Mutations in an antibody Fv modelled against a VRR-NUC domain-containing protein

The starting design is an antibody Fv whose heavy chain rests on a loop and the C-terminal end of its target, a VRR-NUC domain-containing protein, while its light chain covers a neighbouring helix and strand. All structures and effects described here come from computation, and none from experiment. Numbering runs sequentially along each chain and follows no antibody scheme.

Target sequence: MNKILGKIKRSYKPNEHDEQSKVVEFCRWNNIPIFAIPNGAWIPIKNHVMRSKYINKLKREGMSPGVPDLCIPVPNGEFHGLYIEMKVKGGFLREEQKKWIKELNRQGYKAIVCYSADEAMQIIEDYMKDM

Starting design: VH: DVQLQESGPSLVKPSQTLSLTCSVTGDSITNGYWSWIRKFPGNRLEYMGYVRPSGGTVYNPSLKSRISITRDTSKNQYYLDLNSVTTEDTATYYCANLARPYWGQGTLVTVSA VL: DIVLTQSPATLSVTPGNSVSLSCRASQSVQELLHWYQQKSHESPRLLIKAADKLESGIPSRFSGSGSGTDFTLSINSVETEDFGMYFCQQVFSTPVTFGGGTKLEIK

The two are predicted to dock like this:
Amino acid sequence: MNKILGKIKRSYKPNEHDEQSKVVEFCRWNNIPIFAIPNGAWIPIKNHVMRSKYINKLKREGMSPGVPDLCIPVPNGEFHGLYIEMKVKGGFLREEQKKWIKELNRQGYKAIVCYSADEAMQIIEDYMKDM
Amino acid sequence: DVQLQESGPSLVKPSQTLSLTCSVTGDSITNGYWSWIRKFPGNRLEYMGYVRPSGGTVYNPSLKSRISITRDTSKNQYYLDLNSVTTEDTATYYCANLARPYWGQGTLVTVSA
Amino acid sequence: DIVLTQSPATLSVTPGNSVSLSCRASQSVQELLHWYQQKSHESPRLLIKAADKLESGIPSRFSGSGSGTDFTLSINSVETEDFGMYFCQQVFSTPVTFGGGTKLEIK
């Protein structure tokens, strides 16, 4: 299907990076505070021992697998803030992601899974109206 | 101990303005978000709107042209004004802070000629 | 608006028996559904937050389950103090909406 996209080169299915980038850009253009939690960052260390030490250092510093990708730290009438886990269609939540989403909702944050930038931006618009 | 108490008339005539007061004790209304919610006969609940810590307001779009929520921080009270009421506005009205949560006892307002 | 349909409208139960109350949403609300209890002449009381988190001070005989569009409030061994109205509330999208309620009454 990438061949039917007039302005997209070899085009692929939307990936999480592209969709997440659209959401962040939307928020910035609308002066909505947003930041990312890049818990799955690639680590360019080849040596196994050194890589493990670096990962353990990050974990001691608070890196936590499964934390949602995006946070809007703005309270509204019911919630302390908004977290969004970005997926593409067909994407699957890992157990650590499910655990974090559930805990955030239990703690009074709004934690939502979104499967496209359009879905996420609609959620954000609704959230900001309720503030 | 935080307490919310609604007060105001129990009977309002059609076309008039329904005005209610929520008196809050045990917490400051400048902290958090303070709401109005109503329950119709037949048990349907409707979220009406709230006032922010800044004093700004957010209203349910279905009521936007008729509703006003205001506050008096020196009295630690906030208010509901609903304009141009009809018999369909007959309901029990609650003040609330849903994030904590706190709810008032509710006050029944009947709109009839 | 997201419509929440509660069933049954009325549920008659003998104290000591267990019951389940249903709430169905017109579209997915993920886990963002709360349960309230309201007894006669009282304000609503939050029982369950985010589908299954039991609120502080609520007896453990209450539990919640479900996600997406289908949610259940369960009361294990109903006590006489449990009779009254039960409402679900979705907080997934604006405006926040409530179900029509289930009346739990003595058989």
């Amino acid at each position: 299907m990438n061949k039917i996209l007039g302005k997209i080169k070899r085009s692929y299915k939307p990936n999480e990076h592209d969709e997440q980038s659209k959401v962040v850009e939307f928020c910035r253009w609308n002066n909505i505070p947003i930041f990312a939690i890049p818990n799955g960052a690639w680590i360019p260390i080849k040596n196994h021992v050194m890589r493990s030490k670096y990962i353990n250092k990050l974990k001691r510093e608070g890196m936590s697998p499964g934390v949602p990708d995006l946070c809007i730290p703005v309270p509204n009438g019911e919630f302390h803030g908004l977290y969004i886990e970005m997926k593409v269609k067909g994407g699957f939540l890992r157990e650590e992601q499910k655990k974090w989403i559930k805990e955030l909702n239990r703690q009074g944050y709004k934690a939502i899974v979104c499967y496209s930038a359009d879905e996420a931006m609609q959620i954000i618009e609704d959230y900001m109206k309720d503030m | 101990d935080v307490q919310l108490q609604e007060s105001g008339p129990s009977l309002v005539k059609p076309s008039q303005t329904l005005s209610l007061t929520c008196s809050v004790t045990g917490d400051s209304i400048t902290n958090g978000y303070w709401s109005w919610i109503r329950k119709f006969p037949g048990n349907r609940l409707e979220y009406m709107g709230y006032v922010r810590p800044s004093g700004g307001t957010v209203y349910n779009p279905s009521l936007k042209s008729r509703i006003s929520i205001t506050r008096d921080t020196s009295k630690n009270q906030y208010y509901l004004d609903l304009n141009s009421v009809t018999t369909e506005d007959t309901a029990t009205y609650y003040c609330a802070n849903l994030a904590r949560p706190y709810w008032g006892q509710g006050t029944l307002v009947t709109v009839s000629a | 608006d997201i419509v929440l349909t509660q069933s049954p409208a009325t549920l008659s139960v003998t104290p000591g028996n267990s019951v389940s109350l249903s709430c169905r949403a017109s579209q997915s609300v993920q886990e963002l559904l709360h349960w309230y209890q309201q007894k006669s002449h009282e304000s609503p009381r939050l029982l369950i937050k985010a589908a299954d988190k039991l609120e502080s001070g609520i007896p453990s005989r209450f539990s919640g389950s479900g996600s997406g569009t289908d949610f259940t409030l369960s009361i294990n061994s109903v006590e006489t103090e449990d009779f009254g109205m039960y409402f679900c509330q979705q907080v997934f999208s604006t405006p926040v909406t409530f179900g029509g309620g289930t009346k739990l009454e003595i058989k």

Heavy-chain Y33 lies along target P75 to G77, while heavy-chain Y50, R52 and V58 gather around target D130 and M131. Light-chain E31, A50, D52 and K53 face the target helix carrying K102, N105 and R106. Light-chain Q30, L32 and F92 meet the target strand from K110 to V113, and light-chain H34 and V91 reach target E78. This is the initial working design, against which candidates are compared until one replaces it.

The first candidate combines light-chain E31->N, L32->S and A50->I, and gives a large predicted loss. No reliable pose emerges, so new contacts cannot be described. The mutations remove the acid that pairs with target K102, shrink the leucine lying against target F79, N105, K110 and I112, and add bulk beside the helix. Any of these could be responsible.

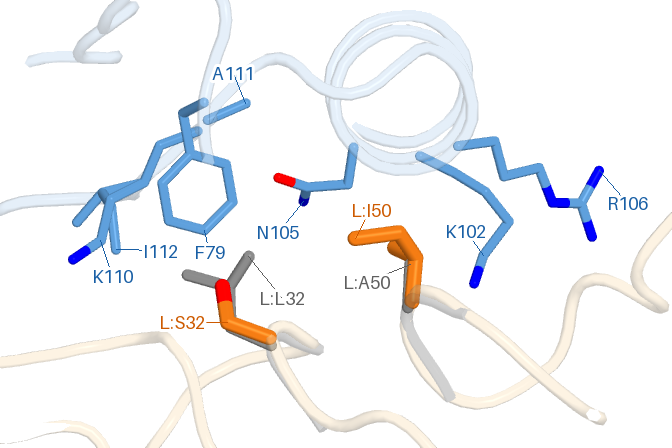
Light-chain L32->S and A50->I overlaid on the earlier pose near target F79, N105, R106 and I112, with old side chains gray, new ones orange and target residues blue. Only one of the repeated predictions is pictured each time, with dashes for its possible hydrogen bonds; only those that persist from model to model count as bonds in the text.

With light-chain L32->K, A50->Q and D52->E, the Fv is far less likely to bind, by the model, and again has no dependable placement. Lysine brings a positive charge close to target K110, glutamine needs more room than alanine, and the longer acid may misalign the salt bridges to target K102 and R106. Their separate effects are unknown.

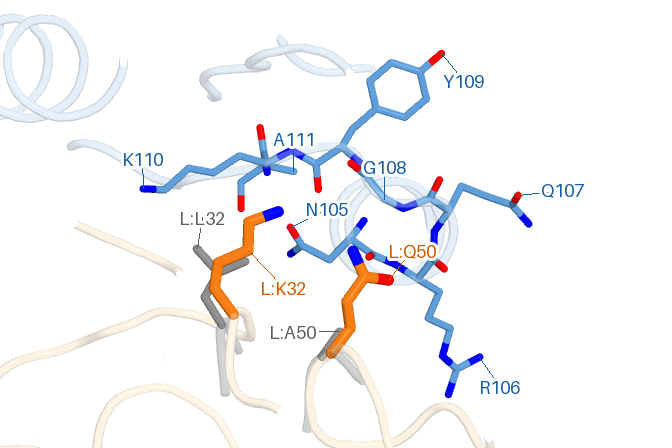
Light-chain L32->K and A50->Q overlaid on the earlier pose, beside target N105 to A111.

Heavy-chain Y33->M together with light-chain V96->T yields a predicted gain. The tyrosine's hydrogen bond to the target P75 backbone disappears, and the flexible methionine lies against target G77, E78 and D130. The pose shifts: heavy-chain R52 gains a salt bridge to target D130, while light-chain E31 loses its bridge to target K102. Light-chain position 96 has no lasting contact before or after, which makes methionine the likelier cause, though it is not tested alone. Both mutations enter the working design.

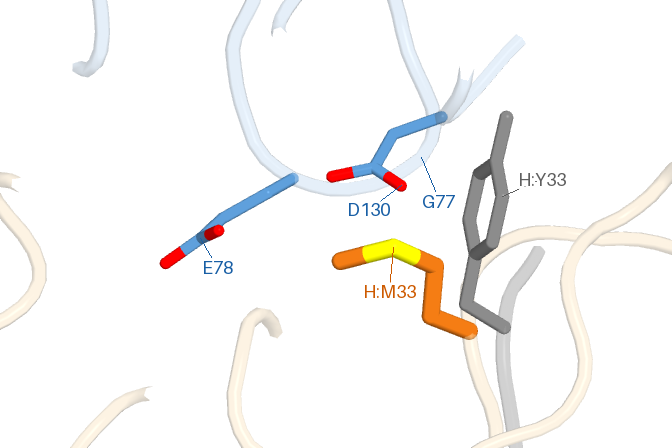
Heavy-chain Y33->M with target G77, E78 and D130, the old binder superposed on the new pose.

The candidate carrying heavy-chain M33->G is predicted to bind more weakly. Glycine only grazes target G77, giving up the packing on E78 and D130, and heavy-chain R52 loses its salt bridge. New light-chain contacts with those two target acids evidently do not compensate. A side chain here probably helps seat the heavy chain, and methionine stays.

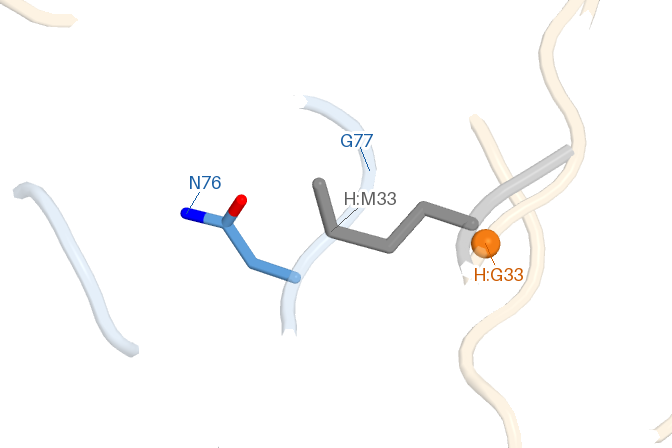
Heavy-chain M33->G near target N76 and G77, the old binder superposed on the new pose.

Pairing heavy-chain Y50->H with light-chain Q30->N causes a large predicted loss and leaves the pose uncertain. In the working design, the tyrosine hydrogen-bonds to target D130 and the glutamine to the target V113 backbone. Both replacements can form hydrogen bonds but are shorter, so one or both may fail to reach.

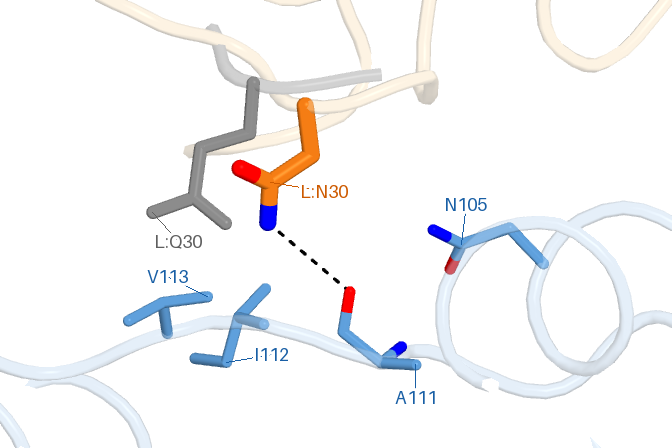
Light-chain Q30->N beside target N105, A111, I112 and V113.

Heavy-chain R52->A and light-chain A50->H make binding far less likely, by the model, with no trustworthy pose. Alanine can supply neither the salt bridge to target D130 nor the hydrogen bond to the target K129 backbone. Histidine may also crowd target N105, so the arginine cannot take all the blame.

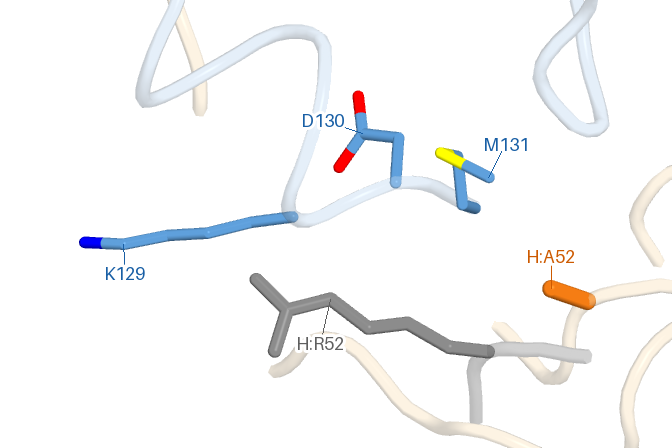
Heavy-chain R52->A with target K129, D130 and M131.

A candidate with heavy-chain V58->T and P101->N plus light-chain T94->S is predicted to bind more tightly. Of the old residues, only light-chain T94 brushes the target, at D130, and none of the new ones holds a steady contact. The contacts therefore do not explain the result. All three mutations join the working design.

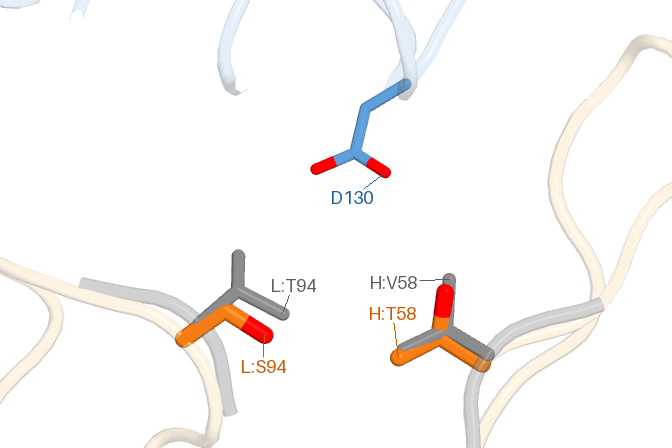
Heavy-chain V58->T and light-chain T94->S, with target D130.

Combining heavy-chain M33->Y with heavy-chain A99->K leaves predicted binding about the same. Where alanine packs on target E78 alone, lysine extends to F79 and H80 and hydrogen-bonds to the backbone of N76 and F79. The restored tyrosine lies on target N76 and G77, and heavy-chain Y50 and R52 exchange hydrogen-bond partners along the target's tail. These changes may offset one another, and neither mutation is kept.

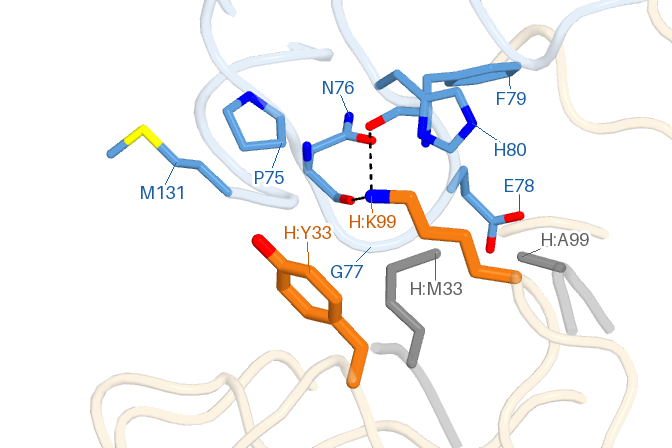
Heavy-chain A99->K and M33->Y with target P75 to H80 and M131.

A large predicted loss follows heavy-chain A99->N combined with light-chain L32->R and K53->A. The model cannot place this Fv with confidence. Arginine would put a bulky cation beside target K110 and I112, and alanine cannot reproduce the lysine's hydrogen bond to the target R106 backbone. The contribution of asparagine, next to target E78, cannot be separated from these.

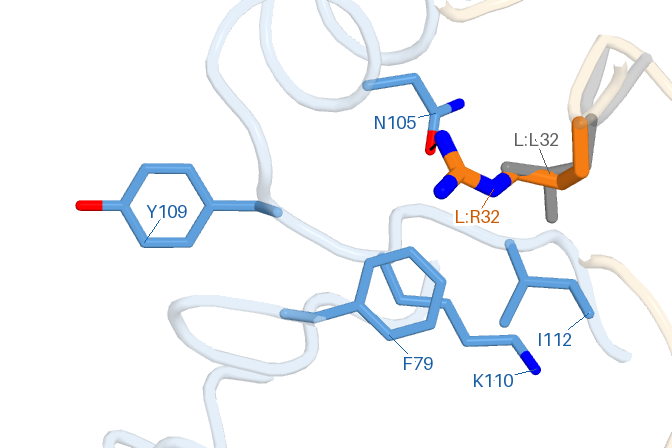
Light-chain L32->R among target F79, N105, Y109, K110 and I112.

Light-chain L32->I with K53->Y is predicted to bind more weakly. Isoleucine keeps the contact with target K110 but loses N105 and I112, while tyrosine packs on target R106 without the backbone hydrogen bond. The salt bridge from light-chain D52 to target R106 also goes. Shape may thus matter at position 32 as well as hydrophobicity, although the tyrosine could account for the loss.

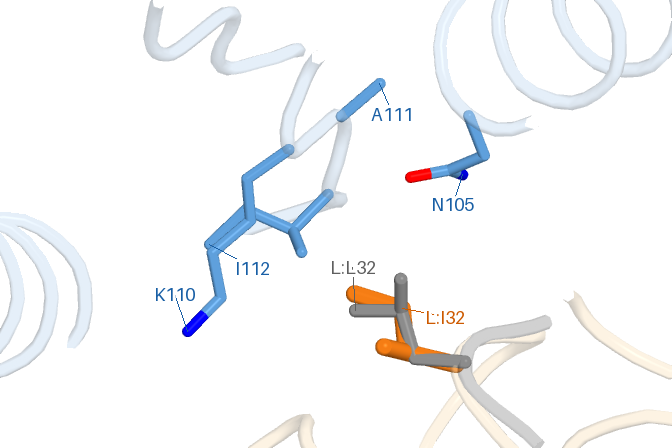
Light-chain L32->I with target N105, K110, A111 and I112.

On its own, light-chain S93->Q produces essentially no predicted change. Neither residue stays in touch with the target, and a new backbone hydrogen bond between heavy-chain S54 and target M131 brings no evident benefit. The working design keeps serine.

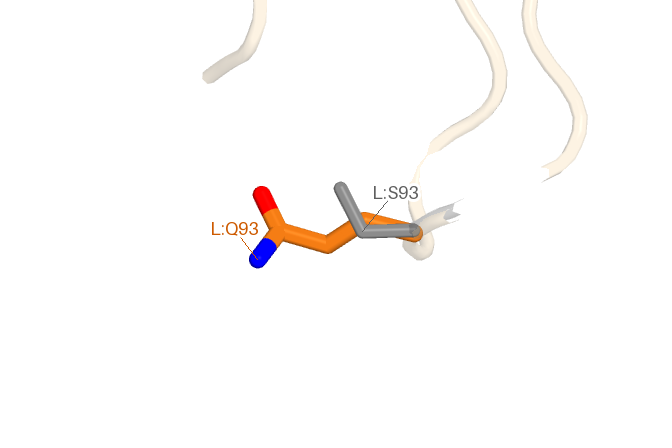
Light-chain S93->Q, with no target residue near enough to draw.

Heavy-chain A99->P makes the Fv more likely to bind, by the model. Proline packs on target E78 just as alanine does, so no new contact accounts for the difference. Its ring may stiffen CDR-H3 in a suitable shape or fit the target loop more snugly. Proline is carried forward.

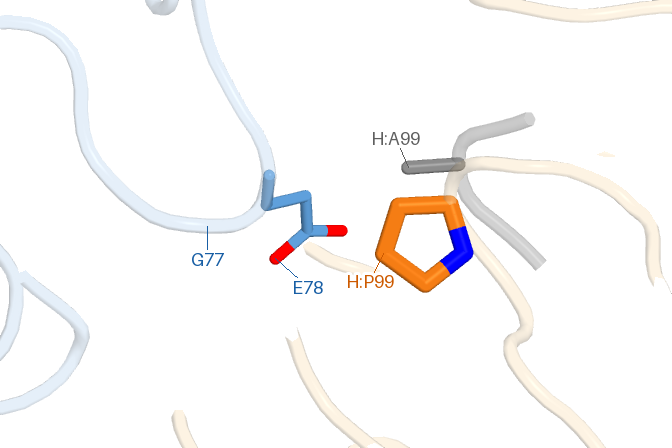
Heavy-chain A99->P beside target G77 and E78.

The combination of heavy-chain T57->A with light-chain V91->S and S93->Q is predicted to bind much more weakly. Only light-chain position 91 approaches the target, skimming E78, F79 and K110 as either valine or serine. Elsewhere, heavy-chain M33 loses its contact with target D130, and heavy-chain R52 trades its salt bridge for packing on target M131, suggesting an indirect effect on how the Fv sits.

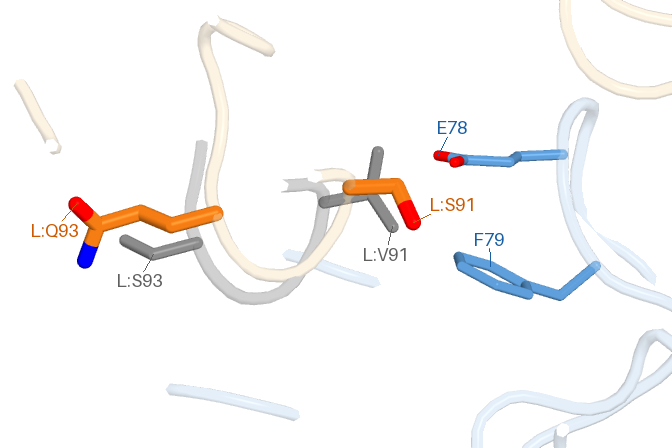
Light-chain V91->S and S93->Q, with target E78 and F79.

Predicted binding is about unchanged by heavy-chain I29->V. This conservative mutation in CDR-H1 makes no steady target contact in either form. Light-chain L32 regains a contact with target N105, but the candidate is not adopted.

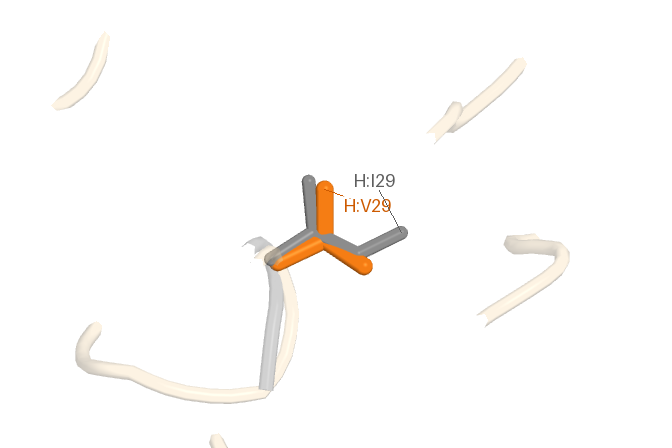
Heavy-chain I29->V, with no target residue within drawing range.

Light-chain V91->S and S93->Q, now without the threonine mutation, give a large predicted loss. Serine again only skims the target, yet heavy-chain R52 loses its salt bridge to target D130 and light-chain D52 its backbone hydrogen bond to target R106. Since S93->Q alone is neutral in an earlier working design, suspicion falls on V91->S. The valine may support the surrounding loops.

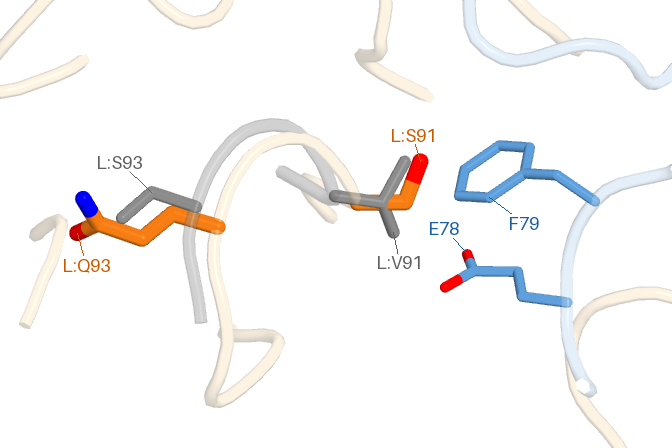
Light-chain V91->S and S93->Q near target E78 and F79.

With light-chain E31->R alone, binding becomes far less likely, by the model, and no reliable pose remains. The glutamate packs on target K102 in the working design, even without its original salt bridge. Arginine probably meets repulsion from this lysine-rich helix, and its greater size may add to the problem.

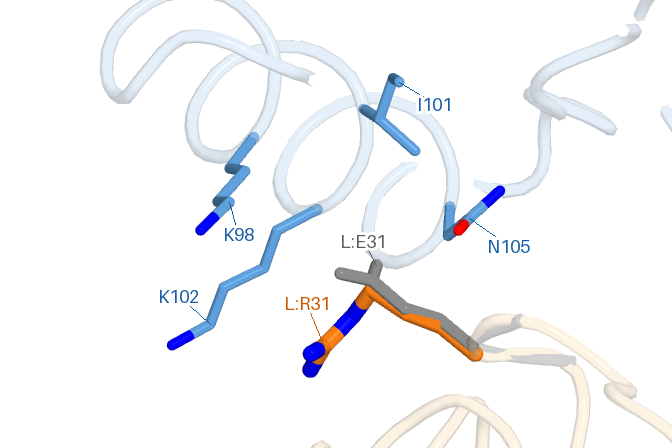
Light-chain E31->R facing target K98, I101, K102 and N105.

Heavy-chain M33->G and R100->L with light-chain V91->S result in a predicted loss. Glycine forms a backbone hydrogen bond with target G77 but gives up the packing on D130, which also loses its bonds to heavy-chain Y50 and R52. Heavy-chain position 100 remains clear of the target, and light-chain position 91 still only grazes it. The loss is smaller than in the other V91->S candidates, so the cost of that serine appears to depend on its context.

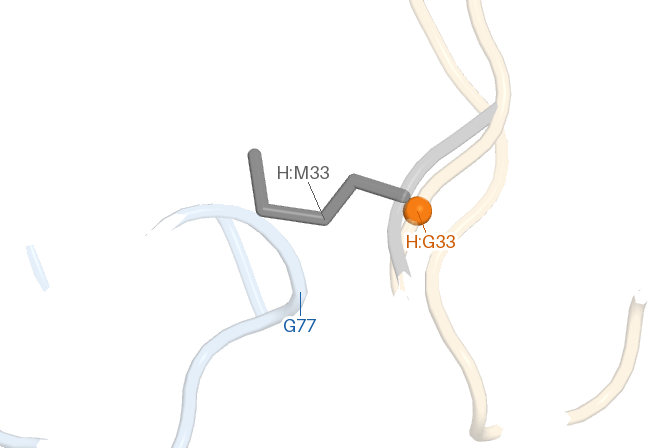
Heavy-chain M33->G beside target G77, the old binder superposed on the new pose.

The best design overall is the working design established by heavy-chain A99->P. It carries heavy-chain Y33->M, V58->T, A99->P and P101->N with light-chain T94->S and V96->T. It is predicted to bind much more tightly than the starting design, and its interface is modelled with confidence.

Final design: VH: DVQLQESGPSLVKPSQTLSLTCSVTGDSITNGMWSWIRKFPGNRLEYMGYVRPSGGTTYNPSLKSRISITRDTSKNQYYLDLNSVTTEDTATYYCANLPRNYWGQGTLVTVSA VL: DIVLTQSPATLSVTPGNSVSLSCRASQSVQELLHWYQQKSHESPRLLIKAADKLESGIPSRFSGSGSGTDFTLSINSVETEDFGMYFCQQVFSSPTTFGGGTKLEIK

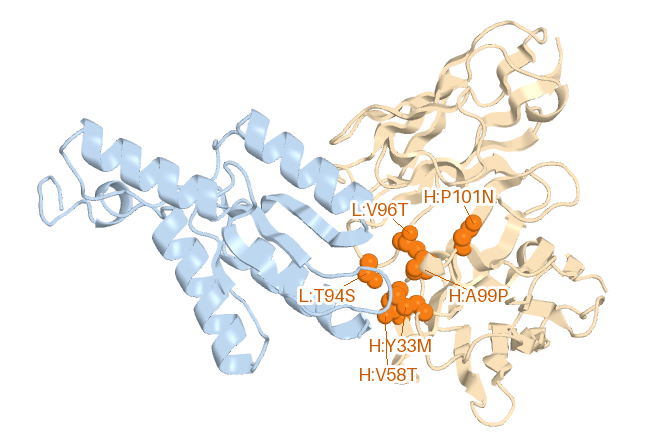
The whole final complex, with the target pale blue, the binder pale orange and side chains that differ from the start as orange spheres.

Against this target, the predictions favor a heavy chain that holds target D130 with the hydroxyl of Y50 and the positive charge of R52; several weaker candidates lose that salt bridge. Beside target G77 and E78, they favor methionine over glycine at heavy-chain 33 and proline over alanine at heavy-chain 99.

In the light chain, they favor acids at 31 and 52 facing target K102 and R106, a small residue at 50, and Q30 and K53, long enough to hydrogen-bond to the target backbone. Hydrophobic L32 and F92 cover the target strand, with V91 retained beside them. Much of this rests on combined mutations, so individual preferences remain inferences. The changes to avoid, by the model, are a positive charge at light-chain 31 or 32, bulk at light-chain 50, serine at light-chain 91, and shortening the side chains that reach target D130 or the target backbone.